Researcher: The target is a helix-turn-helix domain protein from Rhodomicrobium, possibly just one domain of it. The site combines helical surface with adjoining loops.

Target sequence: MPDKSLSSETSPAEPPKRKRALPVLAKKRAPDSQPEREIFARNLRKSRIDAGLSQRELAAVTGIAQAHISELENAMHNVCIDTMVKLAQAMRKPLFQMFQP

Starting antibody Fv: VH: EVQLQQSGAELVRPGALVKLSCKASGFTSTSPHMHWVKQRPEQGLELIGWIWLAGDGAIYDPKFQDKASITADTSSNTAYLQLSSLTSEDTAVYYCAREEPSGQTYWGQGTTLTVSS VL: DIKMTQSPSSMSASLGESVTITCKASRDISNQLSWYQQKPWKSPKTLIYYADNLQDGVPSRFSGSGSGQDYSLTISSLESDDTATYYCLQLFRSPLTFGSGTKLELK

The predicted pose of the binder on its target:
Amino acid sequence: MPDKSLSSETSPAEPPKRKRALPVLAKKRAPDSQPEREIFARNLRKSRIDAGLSQRELAAVTGIAQAHISELENAMHNVCIDTMVKLAQAMRKPLFQMFQP
Amino acid sequence: EVQLQQSGAELVRPGALVKLSCKASGFTSTSPHMHWVKQRPEQGLELIGWIWLAGDGAIYDPKFQDKASITADTSSNTAYLQLSSLTSEDTAVYYCAREEPSGQTYWGQGTTLTVSS
Amino acid sequence: DIKMTQSPSSMSASLGESVTITCKASRDISNQLSWYQQKPWKSPKTLIYYADNLQDGVPSRFSGSGSGQDYSLTISSLESDDTATYYCLQLFRSPLTFGSGTKLELK
Repeated sequence: MPDKSLSSETSPAEPPKRKRALPVLAKKRAPDSQPEREIFARNLRKSRIDAGLSQRELAAVTGIAQAHISELENAMHNVCIDTMVKLAQAMRKPLFQMFQP
Repeated sequence: EVQLQQSGAELVRPGALVKLSCKASGFTSTSPHMHWVKQRPEQGLELIGWIWLAGDGAIYDPKFQDKASITADTSSNTAYLQLSSLTSEDTAVYYCAREEPSGQTYWGQGTTLTVSS
Repeated sequence: DIKMTQSPSSMSASLGESVTITCKASRDISNQLSWYQQKPWKSPKTLIYYADNLQDGVPSRFSGSGSGQDYSLTISSLESDDTATYYCLQLFRSPLTFGSGTKLELK
């Protein structure tokens, strides 16, 4: 088979290797984390525990998947306002209380 | 005018199963908490459990967990309380209460259940 | 479970007096407390929700107060129609629990 006339180029000289991947980079907080997301997550968990509900029970009450509630409580997922309202209403919480520091 | 209309009195034998209903009319909200409450003759009020109508499942007081099943049919605006394995301890008046999102709460007229051998 | 300690269990009072009934929760319930009136052979009637909000249609001589663990229902200018049993309910934490009731009779 004919070779492609690759150019190519692949470069010849070894560039000085950048050195390093940051070790333990997996521990760095993703750039999409927002303080409001963390505040909501903390208040969601506190409100649920205060109300005496497991994550499974809150899931059953709201119809929101338990895994999604877990992600929200760990600030690992965006949350739309309709979802925030639904969670707060199910627990008899005014939405503003979900954002108290 | 808002109203909660509960099903009629029941006279049943021990071991039976009964399903009580509570039909709401005149309400505009879609996300109330519906409660079921038991009152034995000359006794206080006991909360059996509740269901949030914008969601799916019910939460129960542990002492009713194996006795009661709470469901709702939003298309007919009706909540249900099913009681199983009936005994004389289940003889009581059963109330439904509708807690609006505002917190205002309305009560049905009650359903008398008599469990007689 | 949150225990609701309601007191007194019964009381007598005269027409025109003011009376106060109390409920103490075993922990902070963040004003998630309601008050109900029940007359013999009748369903309960909501008086107060969220500790101090008057239910629509309830006379203003009924009022609620309190916060944290301590809550009160006050009935000013008692009328004969106020003969009833009064209950509190905490709505903060499942299982939701009633107080044991206060039977109010007029002298």

Modeller: Every structure and binding outcome here is computed, with no measurement behind it. Numbering runs sequentially along each chain. H: and L: mark the antibody's heavy and light chains, and unprefixed residues are the target's.

At the start, CDR-H2 lies against Val61 and its surroundings, CDR-L3 follows Ile49 through Gly52, and H:Glu99 forms a salt bridge with Arg92. Each round is compared with the baseline, the best design so far.

Researcher: L:Gln32, in CDR-L1, only grazes Met91 and Arg92. Evaluate the effect of L:Gln32 to Glu on affinity.

Modeller: Predicted affinity increases. The glutamate forms a salt bridge with Lys93, so adding negative charge beside this basic loop probably explains the gain. This becomes the baseline.

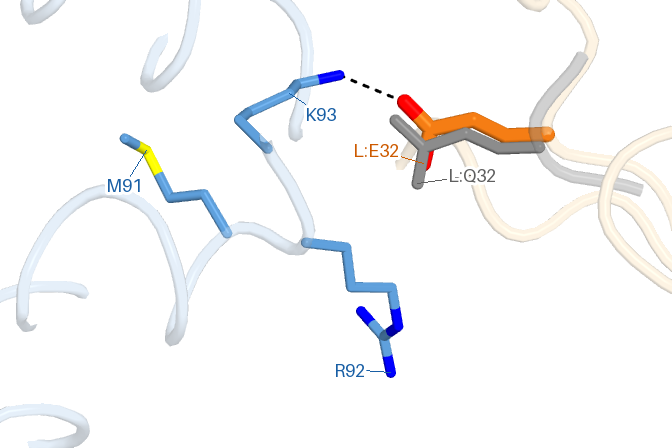
L:Gln32 to Glu beside Met91, Arg92 and Lys93, with the old side chain gray, the new one orange and target residues blue. These views use one predicted model apiece and draw its polar contacts as dashes; the description keeps to bonds found in a majority of the models.

Researcher: In CDR-H2, H:Gly55 brushes Val61 and Thr62, while H:Asp56 hydrogen-bonds to Val61, backbone to backbone. Is H:Gly55 to Ala with H:Asp56 to Glu worse at binding?

Modeller: Yes, it is predicted to be far worse. The backbone bond survives and the alanine rests on Val61, but the pose shifts. Despite new bonds elsewhere, H:His33 loses Ala90 and H:Trp50 loses Val61. The loop may lack room for added bulk, though neither replacement is isolated.

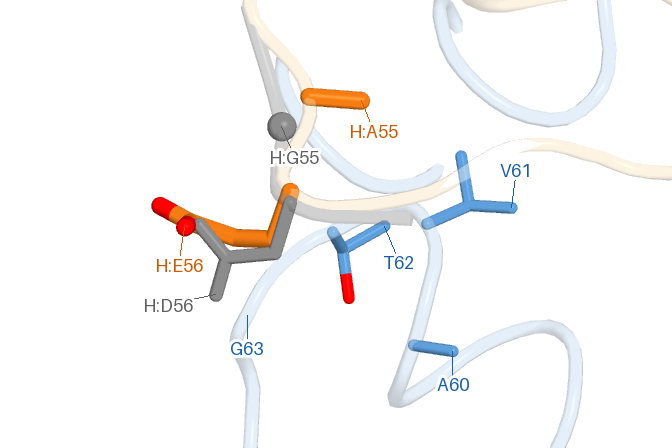
H:Gly55 to Ala and H:Asp56 to Glu near Ala60, Val61 and Thr62.

Researcher: H:Ser31, in CDR-H1, hardly reaches Gln89, and L:Phe92, in CDR-L3, lies against Asp50. Judge H:Ser31 to Leu with L:Phe92 to Trp: does binding drop?

Modeller: Yes, predicted binding drops sharply, and no reliable pose emerges. Either larger side chain could crowd the interface, but there are no contacts to settle that.

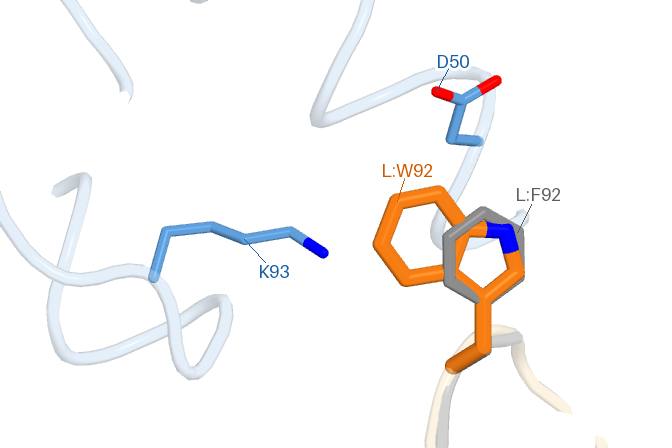
L:Phe92 to Trp, overlaid on the baseline pose near Asp50 and Lys93.

Researcher: In CDR-L3, L:Leu91 rests on Arg92, and L:Ser94 shares a backbone hydrogen bond with Ala51. Does binding get worse or better with L:Leu91 to Pro and L:Ser94 to Arg?

Modeller: Much worse, most likely. The new arginine bonds to Gly52's backbone and pairs with Glu57, but the proline scarcely meets Arg92. L:Arg93 trades its backbone bonds to Ile49 and Asp50 for a salt bridge with Asp50. The new charge pairs apparently cannot repay the loop's lost fit.

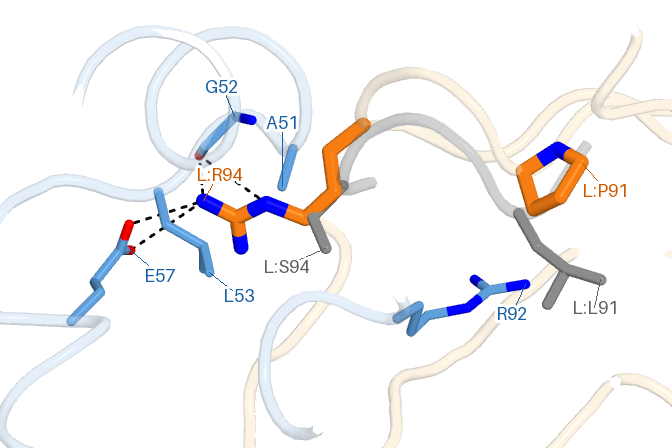
L:Leu91 to Pro and L:Ser94 to Arg with Ala51, Gly52, Glu57 and Arg92.

Researcher: H:His33, in CDR-H1, bonds to Ala90's backbone and sits against Ala90 and Arg92. H:Trp52, in CDR-H2, covers Val61, Thr62, Lys86, Gln89 and Ala90. Evaluate H:His33 to Trp with H:Trp52 to Phe.

Modeller: Predicted affinity decreases greatly. The new tryptophan contacts Gln89, Ala90 and Arg92 but lacks the backbone bond. The phenylalanine gives up Thr62, while H:Ser31 gains a hydrogen bond to Gln89. Losing the histidine's bond may be the cost, though this pair cannot establish it.

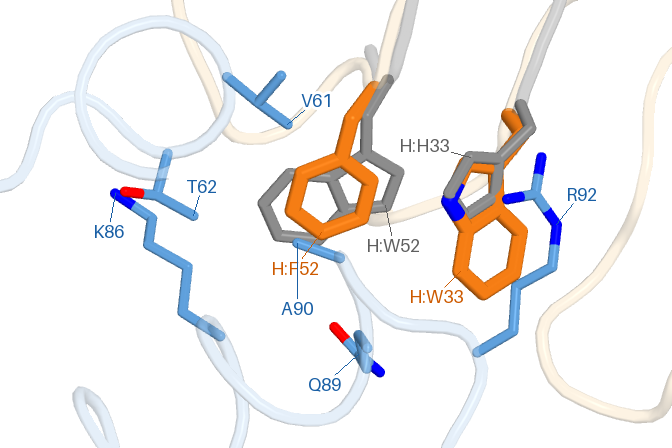
H:His33 to Trp and H:Trp52 to Phe among Val61, Gln89, Ala90 and Arg92.

Researcher: L:Leu96, in CDR-L3, just skims Arg92. Is L:Leu96 to Ile worse?

Modeller: Yes, far worse in the prediction. Isoleucine skims Arg92 too, so the contacts offer no explanation. Branching nearer the backbone might disturb the antibody's own packing.

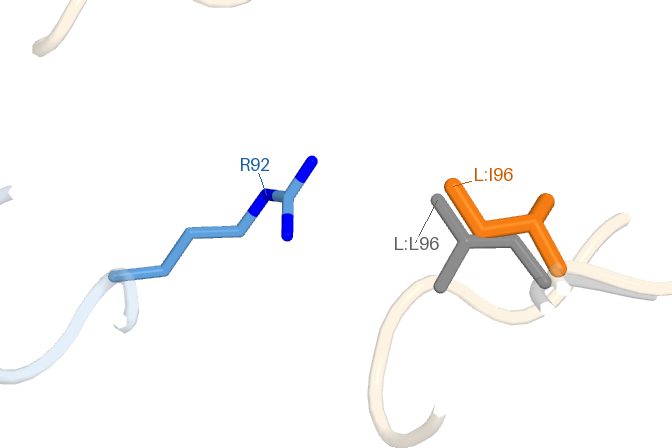
L:Leu96 to Ile next to Arg92.

Researcher: Back to H:Gly55, with its light touch on Val61 and Thr62. Judge H:Gly55 to Val alone: does binding drop?

Modeller: Yes, modelled binding drops steeply, leaving no dependable pose. A branched side chain may not fit where the loop runs so close to the target's backbone.

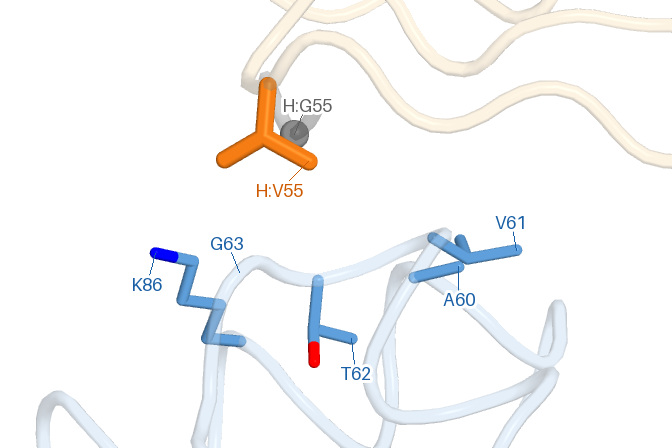
H:Gly55 to Val, overlaid on the baseline pose near Val61, Thr62 and Lys86.

Researcher: At that same glycine, does binding get worse or better with H:Gly55 to Asn?

Modeller: Much worse, most likely, and again the pose is uncertain. Polar and nonpolar replacements both fare badly, suggesting that this turn needs glycine's small size or backbone freedom.

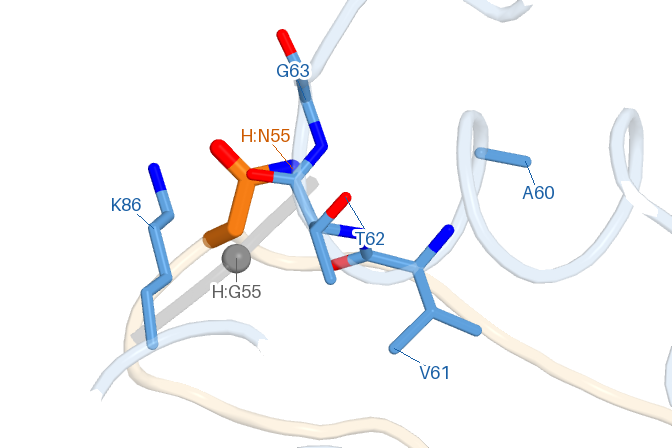
H:Gly55 to Asn, overlaid on the baseline pose near Val61, Thr62 and Lys86.

Researcher: H:His33 holds Ala90's backbone, and L:Tyr50, in CDR-L2, grazes Arg92. Evaluate H:His33 to Leu with L:Tyr50 to Phe.

Modeller: Predicted affinity decreases greatly, with no convincing pose. Both replacements remove hydrogen-bonding groups. The histidine's bond makes its loss the likelier cause, but the two effects cannot be separated.

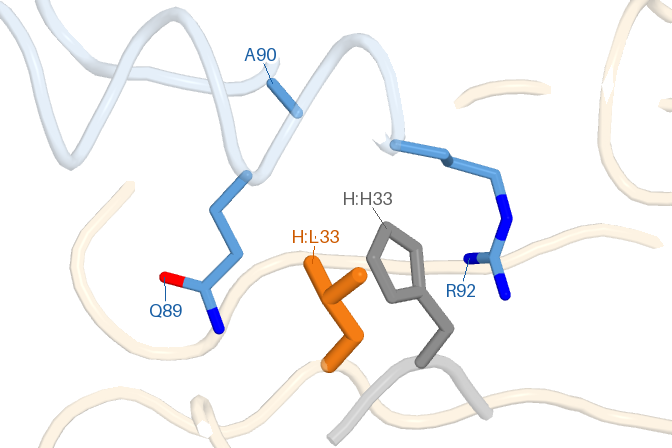
H:His33 to Leu near Gln89, Ala90 and Arg92.

Researcher: Is H:His33 to Tyr, alone at that spot against Ala90 and Arg92, worse?

Modeller: Yes, it is expected to be far worse. Tyrosine contacts Gln89 and bonds to its backbone instead. The pose moves, costing H:Trp52 its contact with Thr62 and H:Glu99 its packing against Arg92. Histidine seems to have the right size and reach to bond with Ala90, which fits all three replacements tried here.

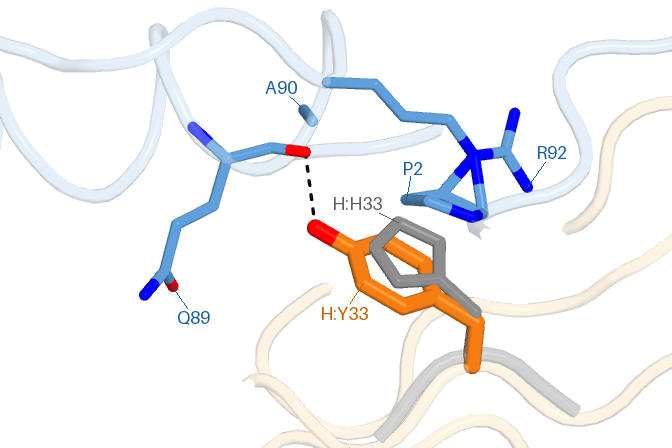
H:His33 to Tyr near Gln89, Ala90 and Arg92, with the old binder overlaid on the new pose.

Researcher: H:Trp52 spans the patch from Val61 to Ala90, and L:Phe92 leans on Asp50. Judge H:Trp52 to Gln with L:Phe92 to His: does binding drop?

Modeller: Yes, predicted binding drops heavily. Glutamine retains only Val61, and the new histidine merely brushes Asp50 and Ala51. The backbone partners of H:His33 and H:Asp56 slip to Gln89 and Ala60, respectively. Lost hydrophobic coverage is a plausible cause, though either replacement may contribute.

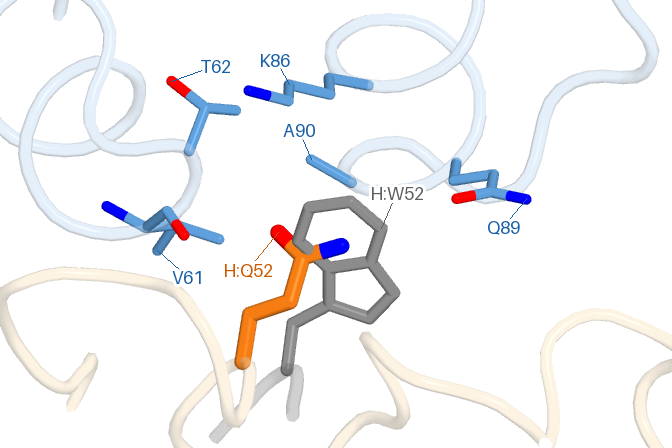
H:Trp52 to Gln facing Val61, Thr62, Lys86, Gln89 and Ala90.

Researcher: L:Ser94 has that backbone bond to Ala51. Does binding get worse or better with L:Ser94 to Asn?

Modeller: Better, most likely. Asparagine keeps the bond and also reaches Ala51's backbone with its side chain. The short amide seems to reinforce the existing fit, and this becomes the baseline.

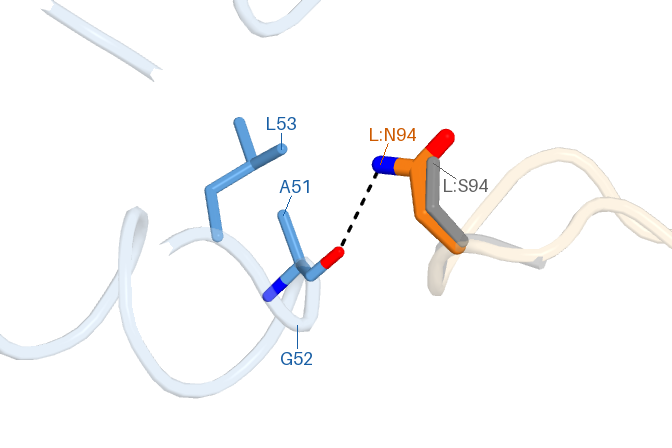
L:Ser94 to Asn beside Ala51, Gly52 and Leu53.

Researcher: L:Leu91 now only grazes Arg92. L:Arg93, in the same loop, bonds to the backbones of Ile49 and Asp50 and lies over Ala51 and Gly52. Evaluate L:Leu91 to Glu with L:Arg93 to Gln.

Modeller: Predicted affinity decreases greatly, and no trustworthy pose is found. Arginine suits the exposed carbonyls at a helix end, which glutamine may cap less well. Burying a glutamate could also be costly.

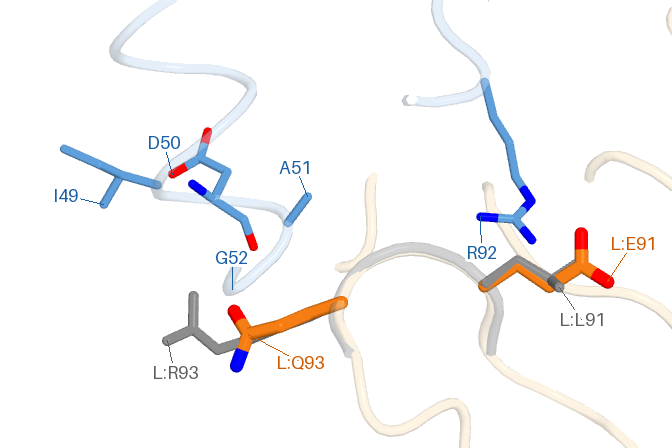
L:Leu91 to Glu and L:Arg93 to Gln, overlaid on the baseline pose near Ile49, Asp50 and Arg92.

Researcher: H:Trp52 still covers its patch, and L:Glu32 pairs with Lys93. Is H:Trp52 to Phe with L:Glu32 to Tyr worse?

Modeller: No, it is predicted to be better, and becomes the baseline. Tyrosine gives up the salt bridge but lies against Arg92 and bonds to its backbone. Phenylalanine keeps Val61, Gln89 and Ala90, while H:Ser31 bonds to Gln89 and the H:Ala54 backbone to Lys86. The smaller ring may let its neighbours approach, though neither replacement earns the credit alone. Its success here also points to H:His33 to Trp as the problem in their earlier pairing.

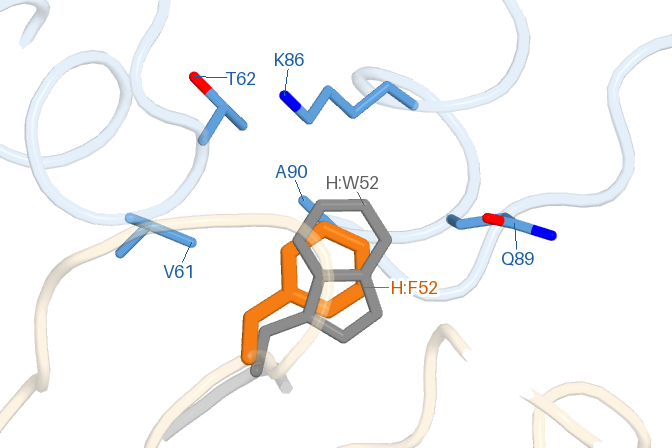
H:Trp52 to Phe facing Val61, Thr62, Lys86, Gln89 and Ala90.

Researcher: L:Tyr32 rests on Arg92 and bonds to its backbone, and L:Phe92 still meets Asp50. Judge L:Tyr32 to Arg with L:Phe92 to Leu: does binding drop?

Modeller: No, predicted binding holds about steady, so the baseline stays. Arginine keeps the backbone bond without the packing, leucine only skims Asp50 and Ala51, and H:Ala54 settles against Lys86. The retained bond and new contact may offset the losses.

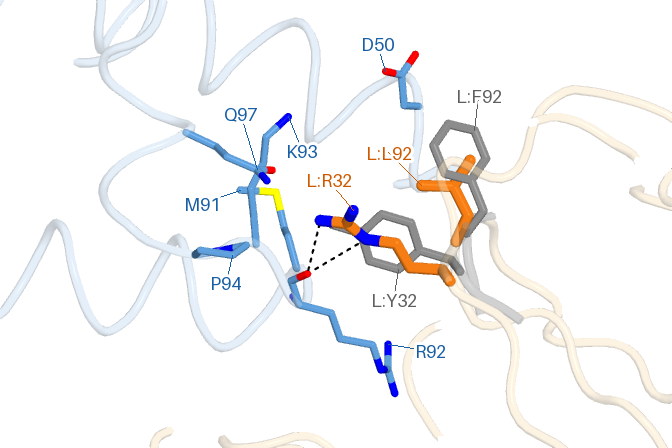
L:Tyr32 to Arg and L:Phe92 to Leu near Asp50, Arg92 and Lys93.

Researcher: Which design is best overall?

Modeller: The one carrying H:Trp52 to Phe, L:Gln32 to Tyr (by way of Glu) and L:Ser94 to Asn. It is predicted to bind far better than the start, with a confidently modelled interface.

Final sequence: VH: EVQLQQSGAELVRPGALVKLSCKASGFTSTSPHMHWVKQRPEQGLELIGWIFLAGDGAIYDPKFQDKASITADTSSNTAYLQLSSLTSEDTAVYYCAREEPSGQTYWGQGTTLTVSS VL: DIKMTQSPSSMSASLGESVTITCKASRDISNYLSWYQQKPWKSPKTLIYYADNLQDGVPSRFSGSGSGQDYSLTISSLESDDTATYYCLQLFRNPLTFGSGTKLELK

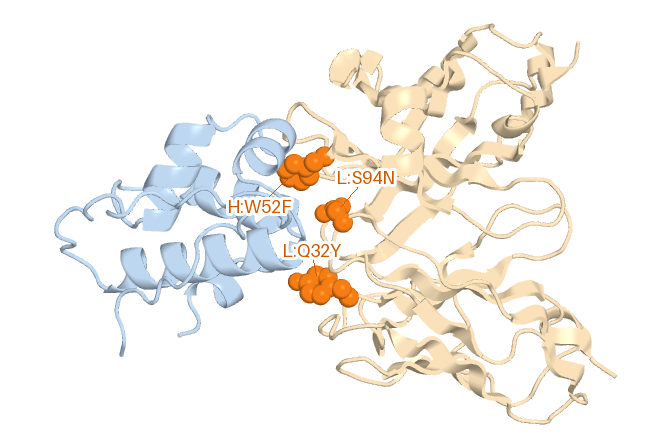
The final complex, with the target pale blue, the binder pale orange and side chains differing from the start as orange spheres.

Researcher: What does this target want from a binder?

Modeller: The predictions favor hydrogen bonds to its backbone, supported by close packing. That means H:His33 at Ala90, L:Arg93 at Ile49 and Asp50, a short amide like L:Asn94 at Ala51, and the CDR-H2 backbone along Ala60 and Val61. They favor an aromatic ring like H:Phe52 over Val61 and Ala90, flanked by hydrophobic H:Trp50 and H:Ile59. Around Arg92, the best design keeps acidic H:Glu99 and nonpolar L:Leu91, while L:Tyr32 illustrates the preference there for a side chain able to bond with the Arg92–Lys93 loop.

They disfavor replacing H:Gly55 or H:His33, even the conservative L:Leu96 to Ile, and gaining salt bridges at the expense of CDR-L3's backbone bonds.